# Shaping a nanobody against a bacterial N-acetyltransferase domain

The target is a bacterial N-acetyltransferase domain-containing protein.

Target sequence: MEIIRSCQTSDLAGLLELYAELRPHDATLPGPQAMECWQQLLNSPHTEIIVAEIDGRLASTCQLGLVPTLTNGGQPFGIIEHVVTSAPYRRQGLSRKVIEKALSLAWEMGCYKVMLLSGENRPEAHQLYEKIGFQSGIERGFVIKKPINSDPG

Starting nanobody, numbered sequentially along the chain like the target: EVQLVESGGGVVQPGGSLRLSCAASGFTGDILTMYWYRQAAGIERELIARIGSDGRPDYVDSVKGRFTISRDNSENTMYLQMNSLRAEDTGLYYCAAFILNEDTLSLEYYWGQGTLVTVSS

All structures and binding outcomes here are computed predictions, not laboratory measurements.

## CDR3 and CDR1 along the target helix

The first variant carries L107F in CDR3, and it outperforms the starting design in silico. The binder's Leu107 rests against Ala13 and Leu16 on a target helix, and phenylalanine keeps the same partners. Its broad ring probably covers this nonpolar patch more fully. The variant becomes the reference, the design on which further substitutions are made and against which they are judged.

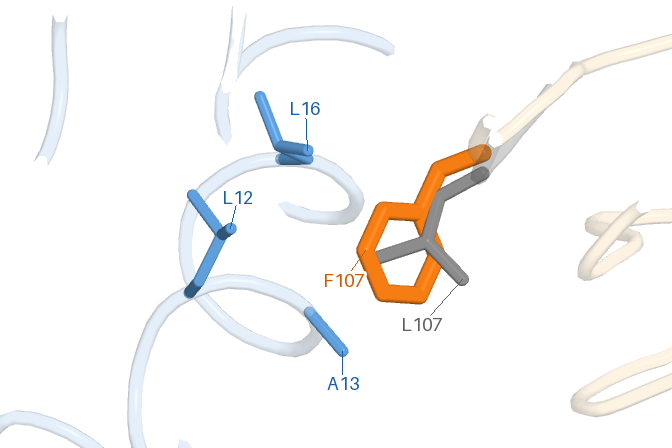
L107F beside target Leu12, Ala13 and Leu16, with the old side chain in gray, the new one in orange and the target's residues in blue. These views use one predicted model apiece and draw its polar contacts as dashes; the text follows the consensus of the predictions, so the two can differ.

Combining T33Y in CDR1 with F98H in CDR3 is predicted to be strongly deleterious. In the reference, Thr33 hydrogen-bonds to the target's Glu17, while Phe98 lies across target Ala13, Leu16 and Glu17. The variant cannot be placed reliably on the target, so its contacts are unknown. Tyrosine may crowd the site, and histidine may be too polar for the helix face. Neither is kept.

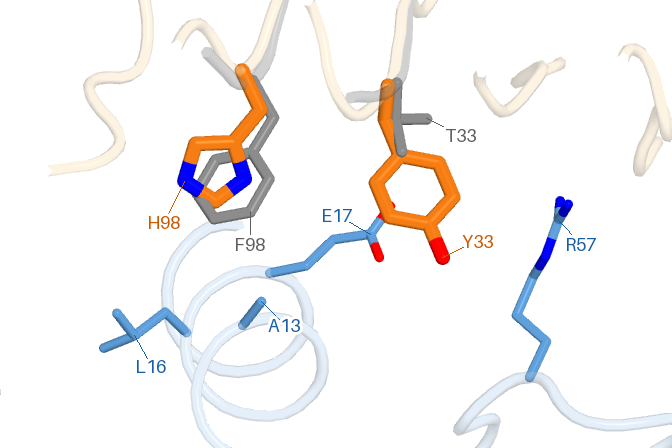
T33Y and F98H with target Ala13, Leu16, Glu17 and Arg57.

Y35I in CDR1 with D58P in CDR2 gives a far poorer predicted binder, and the reference stands. The binder's Tyr35 donates a hydrogen bond to target Glu17. Its Asp58 forms a salt bridge with target Arg57, touches target Pro88 and Tyr89, and hydrogen-bonds to that tyrosine. No dependable complex emerges for the variant. Neither new side chain can make those polar bonds, and proline also constrains the backbone, but this pair alone cannot show which change matters.

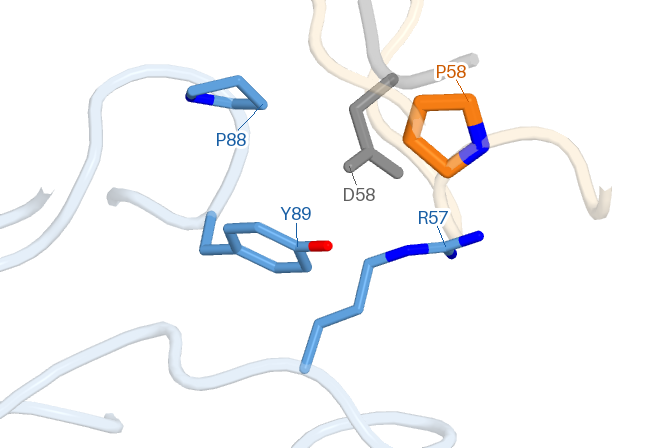
D58P next to target Arg57, Pro88 and Tyr89.

Back in CDR3, F107M underperforms the reference in silico. Methionine still reaches the target's Ala13 and Leu16, so the contact partners alone do not explain the drop. A flexible chain may cover them less effectively than a rigid ring, and the binder keeps Phe107.

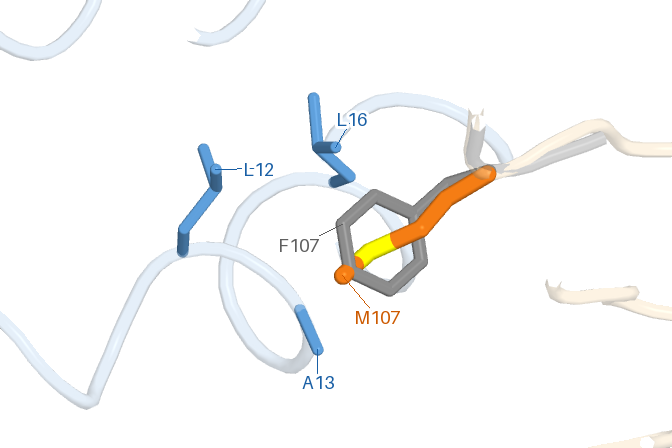
F107M alongside target Leu12, Ala13 and Leu16.

T33Y returns with E108Q in CDR3, a pairing computed to be highly unfavorable. It replaces the threonine bonded to target Glu17 and removes the charge from binder Glu108, which leans on Thr28 in a target loop. The variant's binding mode is uncertain, and it is dropped. Since T33Y has now fared badly with different partners, its bulk is the natural suspect, although it is not tested alone.

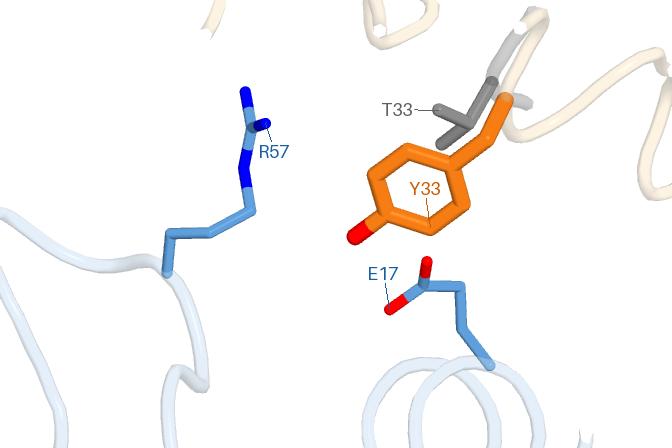
T33Y near target Glu17 and Arg57.

## CDR2 and its neighbors around the target's Arg57

T33V together with R56W in CDR2 is predicted to be severely damaging. Valine is about the size of threonine but lacks the hydroxyl that bonds to target Glu17. The binder's Arg56 hydrogen-bonds to the target backbone at Ile54 and Asp55, despite lying near the like-charged target Arg57. Tryptophan would remove that repulsion but is unlikely to reproduce arginine's reach and bonding. With no trustworthy structure for the variant, either loss could be responsible, and both substitutions are discarded.

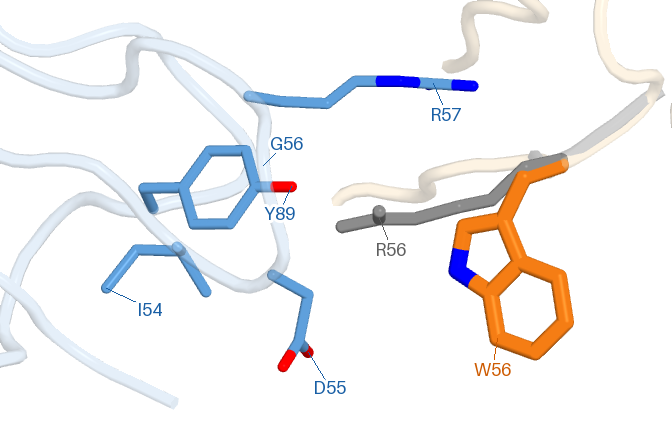
R56W, overlaid on the reference pose, with target Ile54, Asp55, Gly56, Arg57 and Tyr89.

The variant with Y59H in CDR2 and F98P underperforms by a wide margin in silico and is set aside. Binder Tyr59 only grazes the target's Pro88, whereas binder Phe98 sits squarely on the target helix. The new contacts cannot be assigned. Losing the Phe98 ring while restricting the CDR3 backbone seems the likelier cause, though a structural role for Tyr59 remains possible.

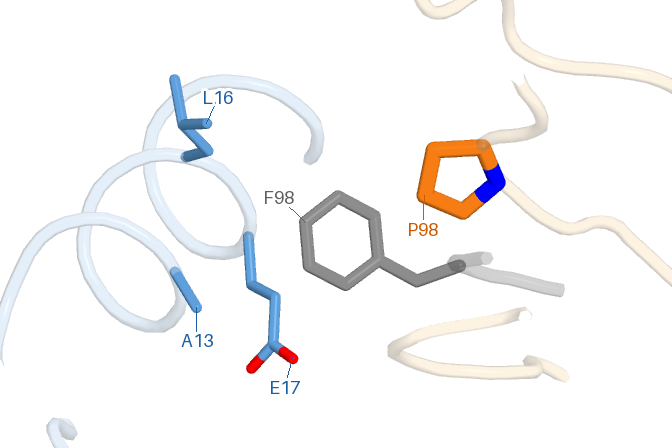
F98P with target Ala13, Leu16 and Glu17.

R50S in CDR2 plus T104V in CDR3 makes a much poorer predicted binder, so neither carries forward. The reference contacts do little to explain this: binder Arg50 sits near the positive charge of target Arg57, and binder Thr104 just brushes target Pro32. The variant finds no convincing placement. In the starting design, however, Arg50 forms a salt bridge with target Glu17, so its charge may help on this acidic helix.

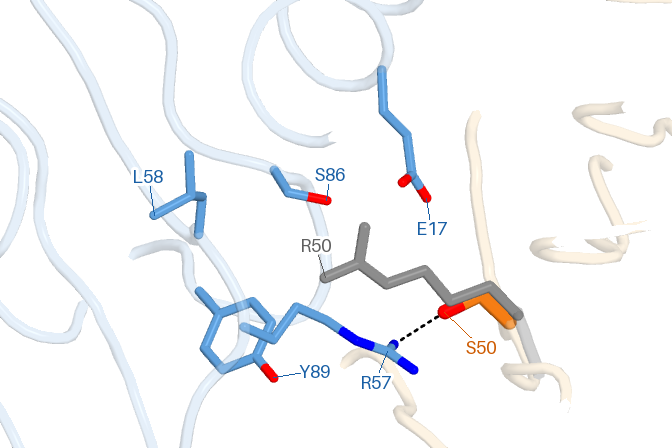
R50S among target Glu17, Arg57, Leu58, Ser86 and Tyr89.

D58L with F98N is computed to be strongly unfavorable and is also left behind. Leucine puts a hydrocarbon where the binder's aspartate engages target Arg57 and Tyr89. Asparagine puts a small polar group where the binder's phenylalanine covers target Ala13 and Leu16. The resulting complex is too uncertain to inspect, but each substitution looks chemically mismatched to its patch.

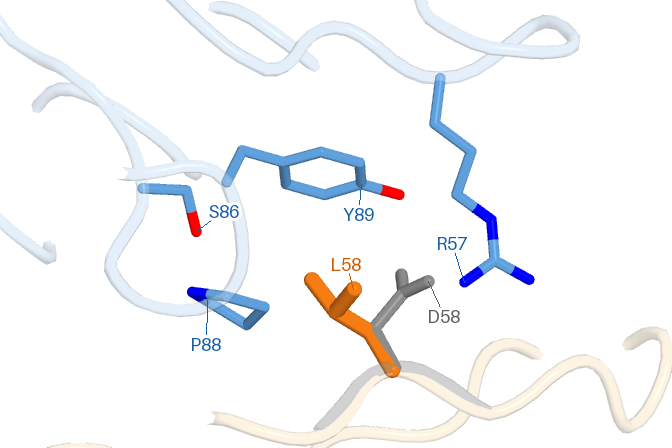
D58L, superimposed on the reference pose, with target Arg57, Ser86, Pro88 and Tyr89.

Pairing Y35V with D54W in CDR2 is predicted to be highly deleterious, leaving the reference unchanged. Valine cannot make the binder's Tyr35 hydrogen bond to target Glu17, and tryptophan cannot make its Asp54 salt bridge to target Arg57. No reliable arrangement is found. The lost charge or the bulky indole might disturb CDR2, but the valine's share cannot be separated out.

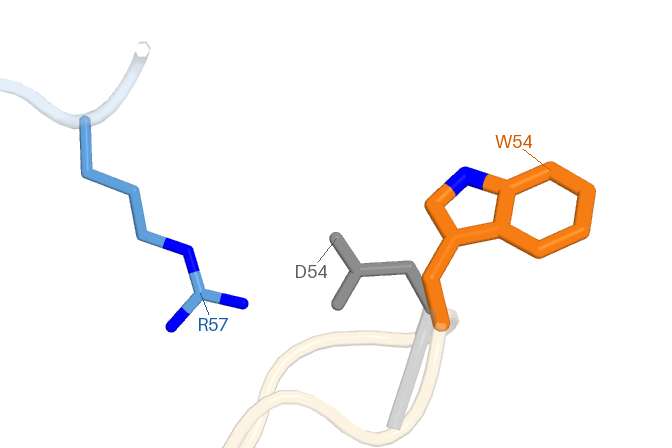
D54W, laid onto the reference pose, beside target Arg57.

Y35I appears again, now with D58E, and the combination is predicted to be beneficial. Binder Ile35 gives up the hydrogen bond to target Glu17 and makes no lasting target contact. Binder Glu58 keeps the salt bridge to target Arg57, the hydrogen bond to Tyr89 and the contact with the Pro88–Tyr89 loop, and its longer chain also lies against Arg57. Elsewhere, the binder's Arg50 gains a salt bridge to target Glu21.

Both substitutions enter the new reference, and neither can take sole credit. The Tyr35 hydrogen bond is evidently dispensable in this setting, which points toward proline as the problem in the earlier Y35I and D58P pair.

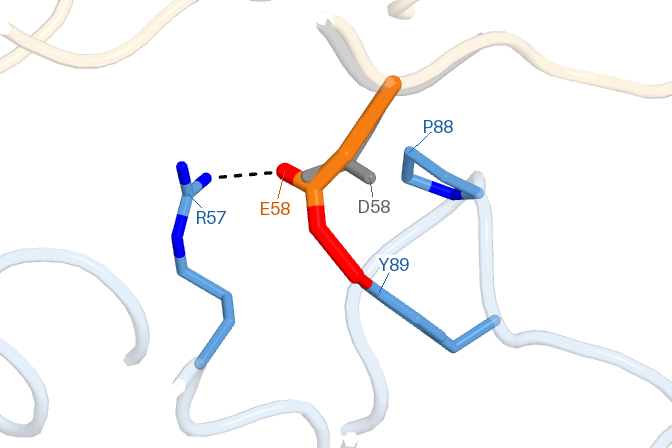
D58E with target Arg57, Pro88 and Tyr89.

## The nonpolar side chains of CDR3

Restoring the original leucine with F107L is computed to be very unfavorable. In the current reference, Phe107 reaches target Leu12 as well as Ala13 and Leu16, and leucine loses the Leu12 contact. The effects spread: binder Arg56 loses a hydrogen bond to target Tyr89, binder Phe98 leaves target Ala13, and binder Ser106 loses its bond to the backbone of target Gly31. A new contact between framework Leu47 and target Glu21 apparently does not compensate. Phe107 stays, and its ring may help seat the wider interface.

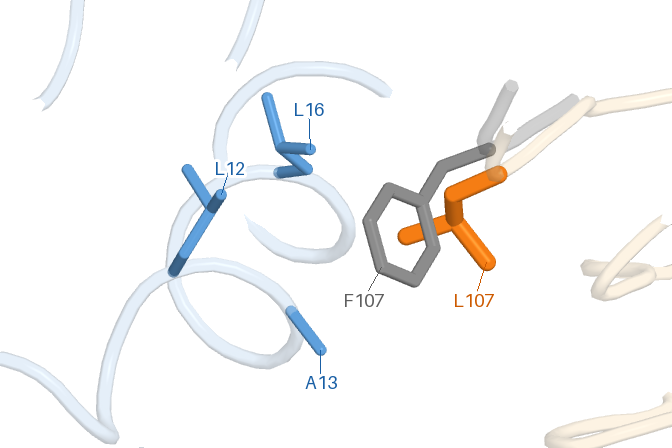
F107L beside target Leu12, Ala13 and Leu16.

F98W alone yields a far poorer predicted binder. Where the binder's Phe98 spans target Ala13, Leu16 and Glu17, tryptophan retains only Leu16, and the hydrogen bond from binder Arg56 to target Tyr89 disappears. Being aromatic is apparently not enough, perhaps because the larger ring cannot lie on the helix in the same way. The reference keeps phenylalanine.

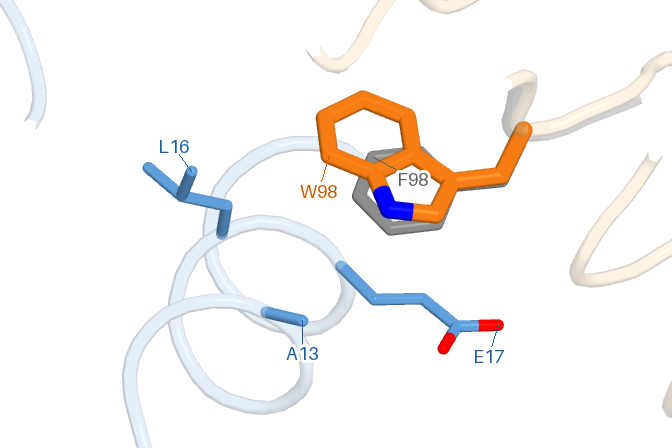
F98W near target Ala13, Leu16 and Glu17.

L105H is predicted to be neutral. Whether leucine or histidine, this binder residue only skims Gly31 of the target, so a change in polarity probably has little to disturb. The reference retains Leu105.

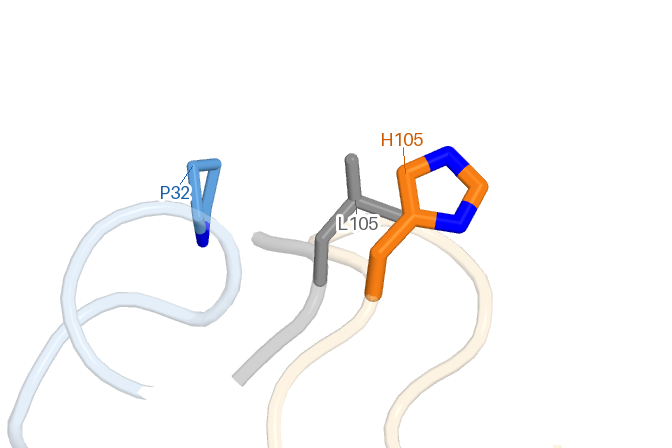
L105H with target Pro32.

## CDR2 along the target's Ile54–Arg57 turn

A variant with G52L in CDR2 and D103E in CDR3 outperforms the reference in silico. Binder Gly52 scarcely reaches the target's Arg57, whereas leucine settles against it, and the like-charge approach between binder Arg56 and target Arg57 disappears. Arginine has a hydrocarbon stem beneath its charged tip, so a nonpolar neighbor can suit it. Binder position 103 has no persistent target contact as either aspartate or glutamate. That makes Leu52 the more plausible contributor, though it is not isolated, and both substitutions join the reference.

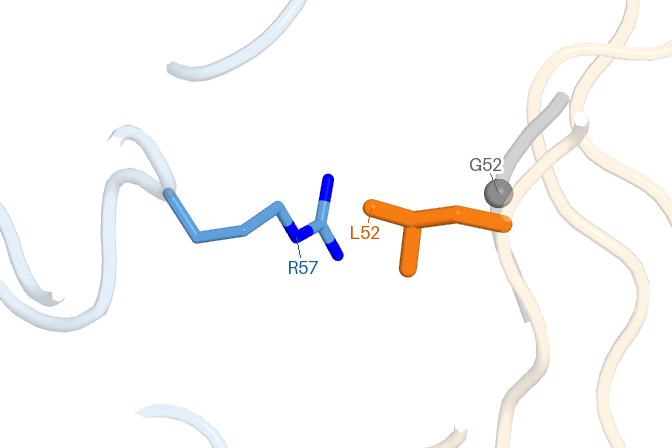
G52L beside target Arg57.

R56L combined with F98R is predicted to be very damaging and is not adopted. The binder's Arg56 rests on target Asp55 and bonds to the backbone there and at Ile54, bonds that a leucine side chain cannot make. Arginine at binder position 98 could in principle pair with target Glu17, but it would also bring a charge onto nonpolar Ala13 and Leu16. The variant has no well-defined bound structure, so these explanations remain tentative.

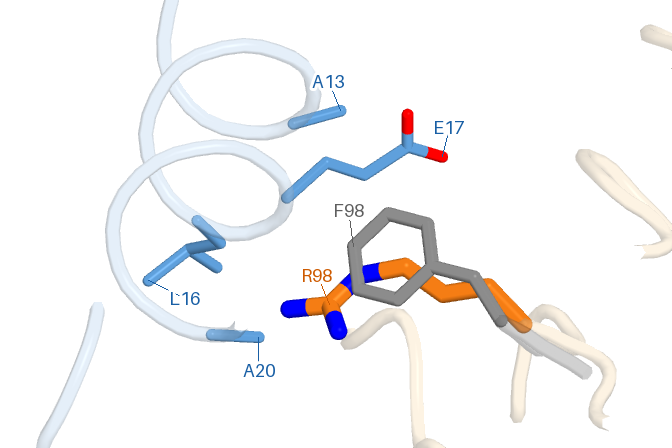
F98R with target Ala13, Leu16, Glu17 and Ala20.

L52I with E58D underperforms sharply in silico, and the reference holds. Binder Ile52 still touches target Arg57, while binder Asp58 retains the salt bridge to it and the contacts with target Pro88 and Tyr89. The clearer change is at binder Arg56, which loses its hydrogen bond to target Ile54 and its packing against Asp55, and again sits near the positive target Arg57. Altered branching, a shorter acid or both may shift CDR2 enough to unsettle this neighbor.

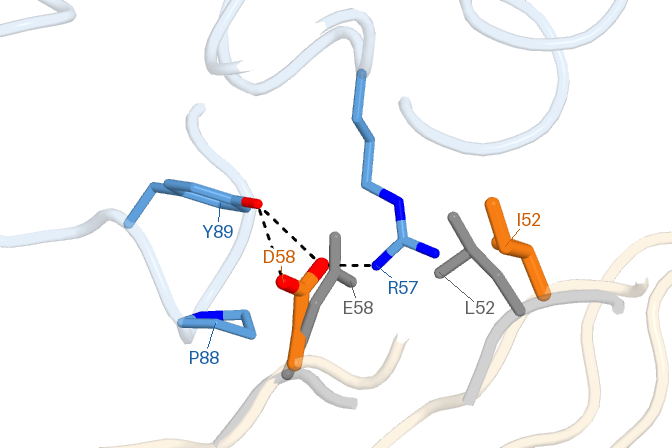
L52I and E58D with target Arg57, Pro88 and Tyr89.

## The whole interface

The best design overall carries Y35I, G52L, D58E, D103E and L107F, and it is a far better predicted binder than the starting nanobody, with a confidently modelled interface.

Final sequence: EVQLVESGGGVVQPGGSLRLSCAASGFTGDILTMIWYRQAAGIERELIARILSDGRPEYVDSVKGRFTISRDNSENTMYLQMNSLRAEDTGLYYCAAFILNEETLSFEYYWGQGTLVTVSS

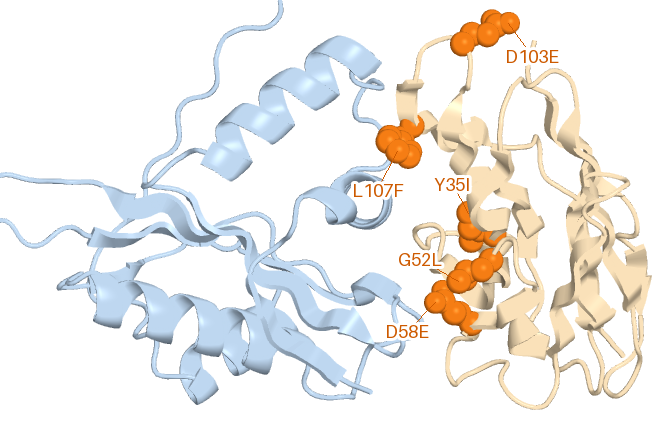
The final complex, with the target in pale blue, the binder in pale orange and the side chains that differ from the start as orange spheres.

On the nonpolar helix face formed by target Leu12, Ala13 and Leu16, the predictions favor phenylalanine at binder positions 98 and 107. These preferences have the most direct support, since single substitutions test them. The helix's acidic residues appear to suit polar partners: a small hydroxyl-bearing Thr33 for target Glu17, and a positive Arg50 for target Glu17 and Glu21.

Around the target's Arg57, the favored binder combination is an acidic Glu58 that also bonds to target Tyr89, a nonpolar Leu52 against the arginine, and Arg56 donating hydrogen bonds to the target's Ile54–Asp55 backbone. As with positions 33 and 50, the evidence comes from paired substitutions and is less certain. Untested contacts complete the site: framework Leu47 and Val60 on target Ala87 and Pro88, binder Ser106 on target Gly31, and binder Tyr109 on target Ala20.

The predictions argue against leucine or methionine at binder position 107 and tryptophan at 98. More tentatively, they disfavor polar residues or proline at 98, bulk or a missing hydroxyl at 33, tryptophan at 54, and loss of charge at 50, 56 or 58. Even conservative exchanges at 52 and 58 call for care, because a side chain can keep its own contacts while its neighbors lose theirs.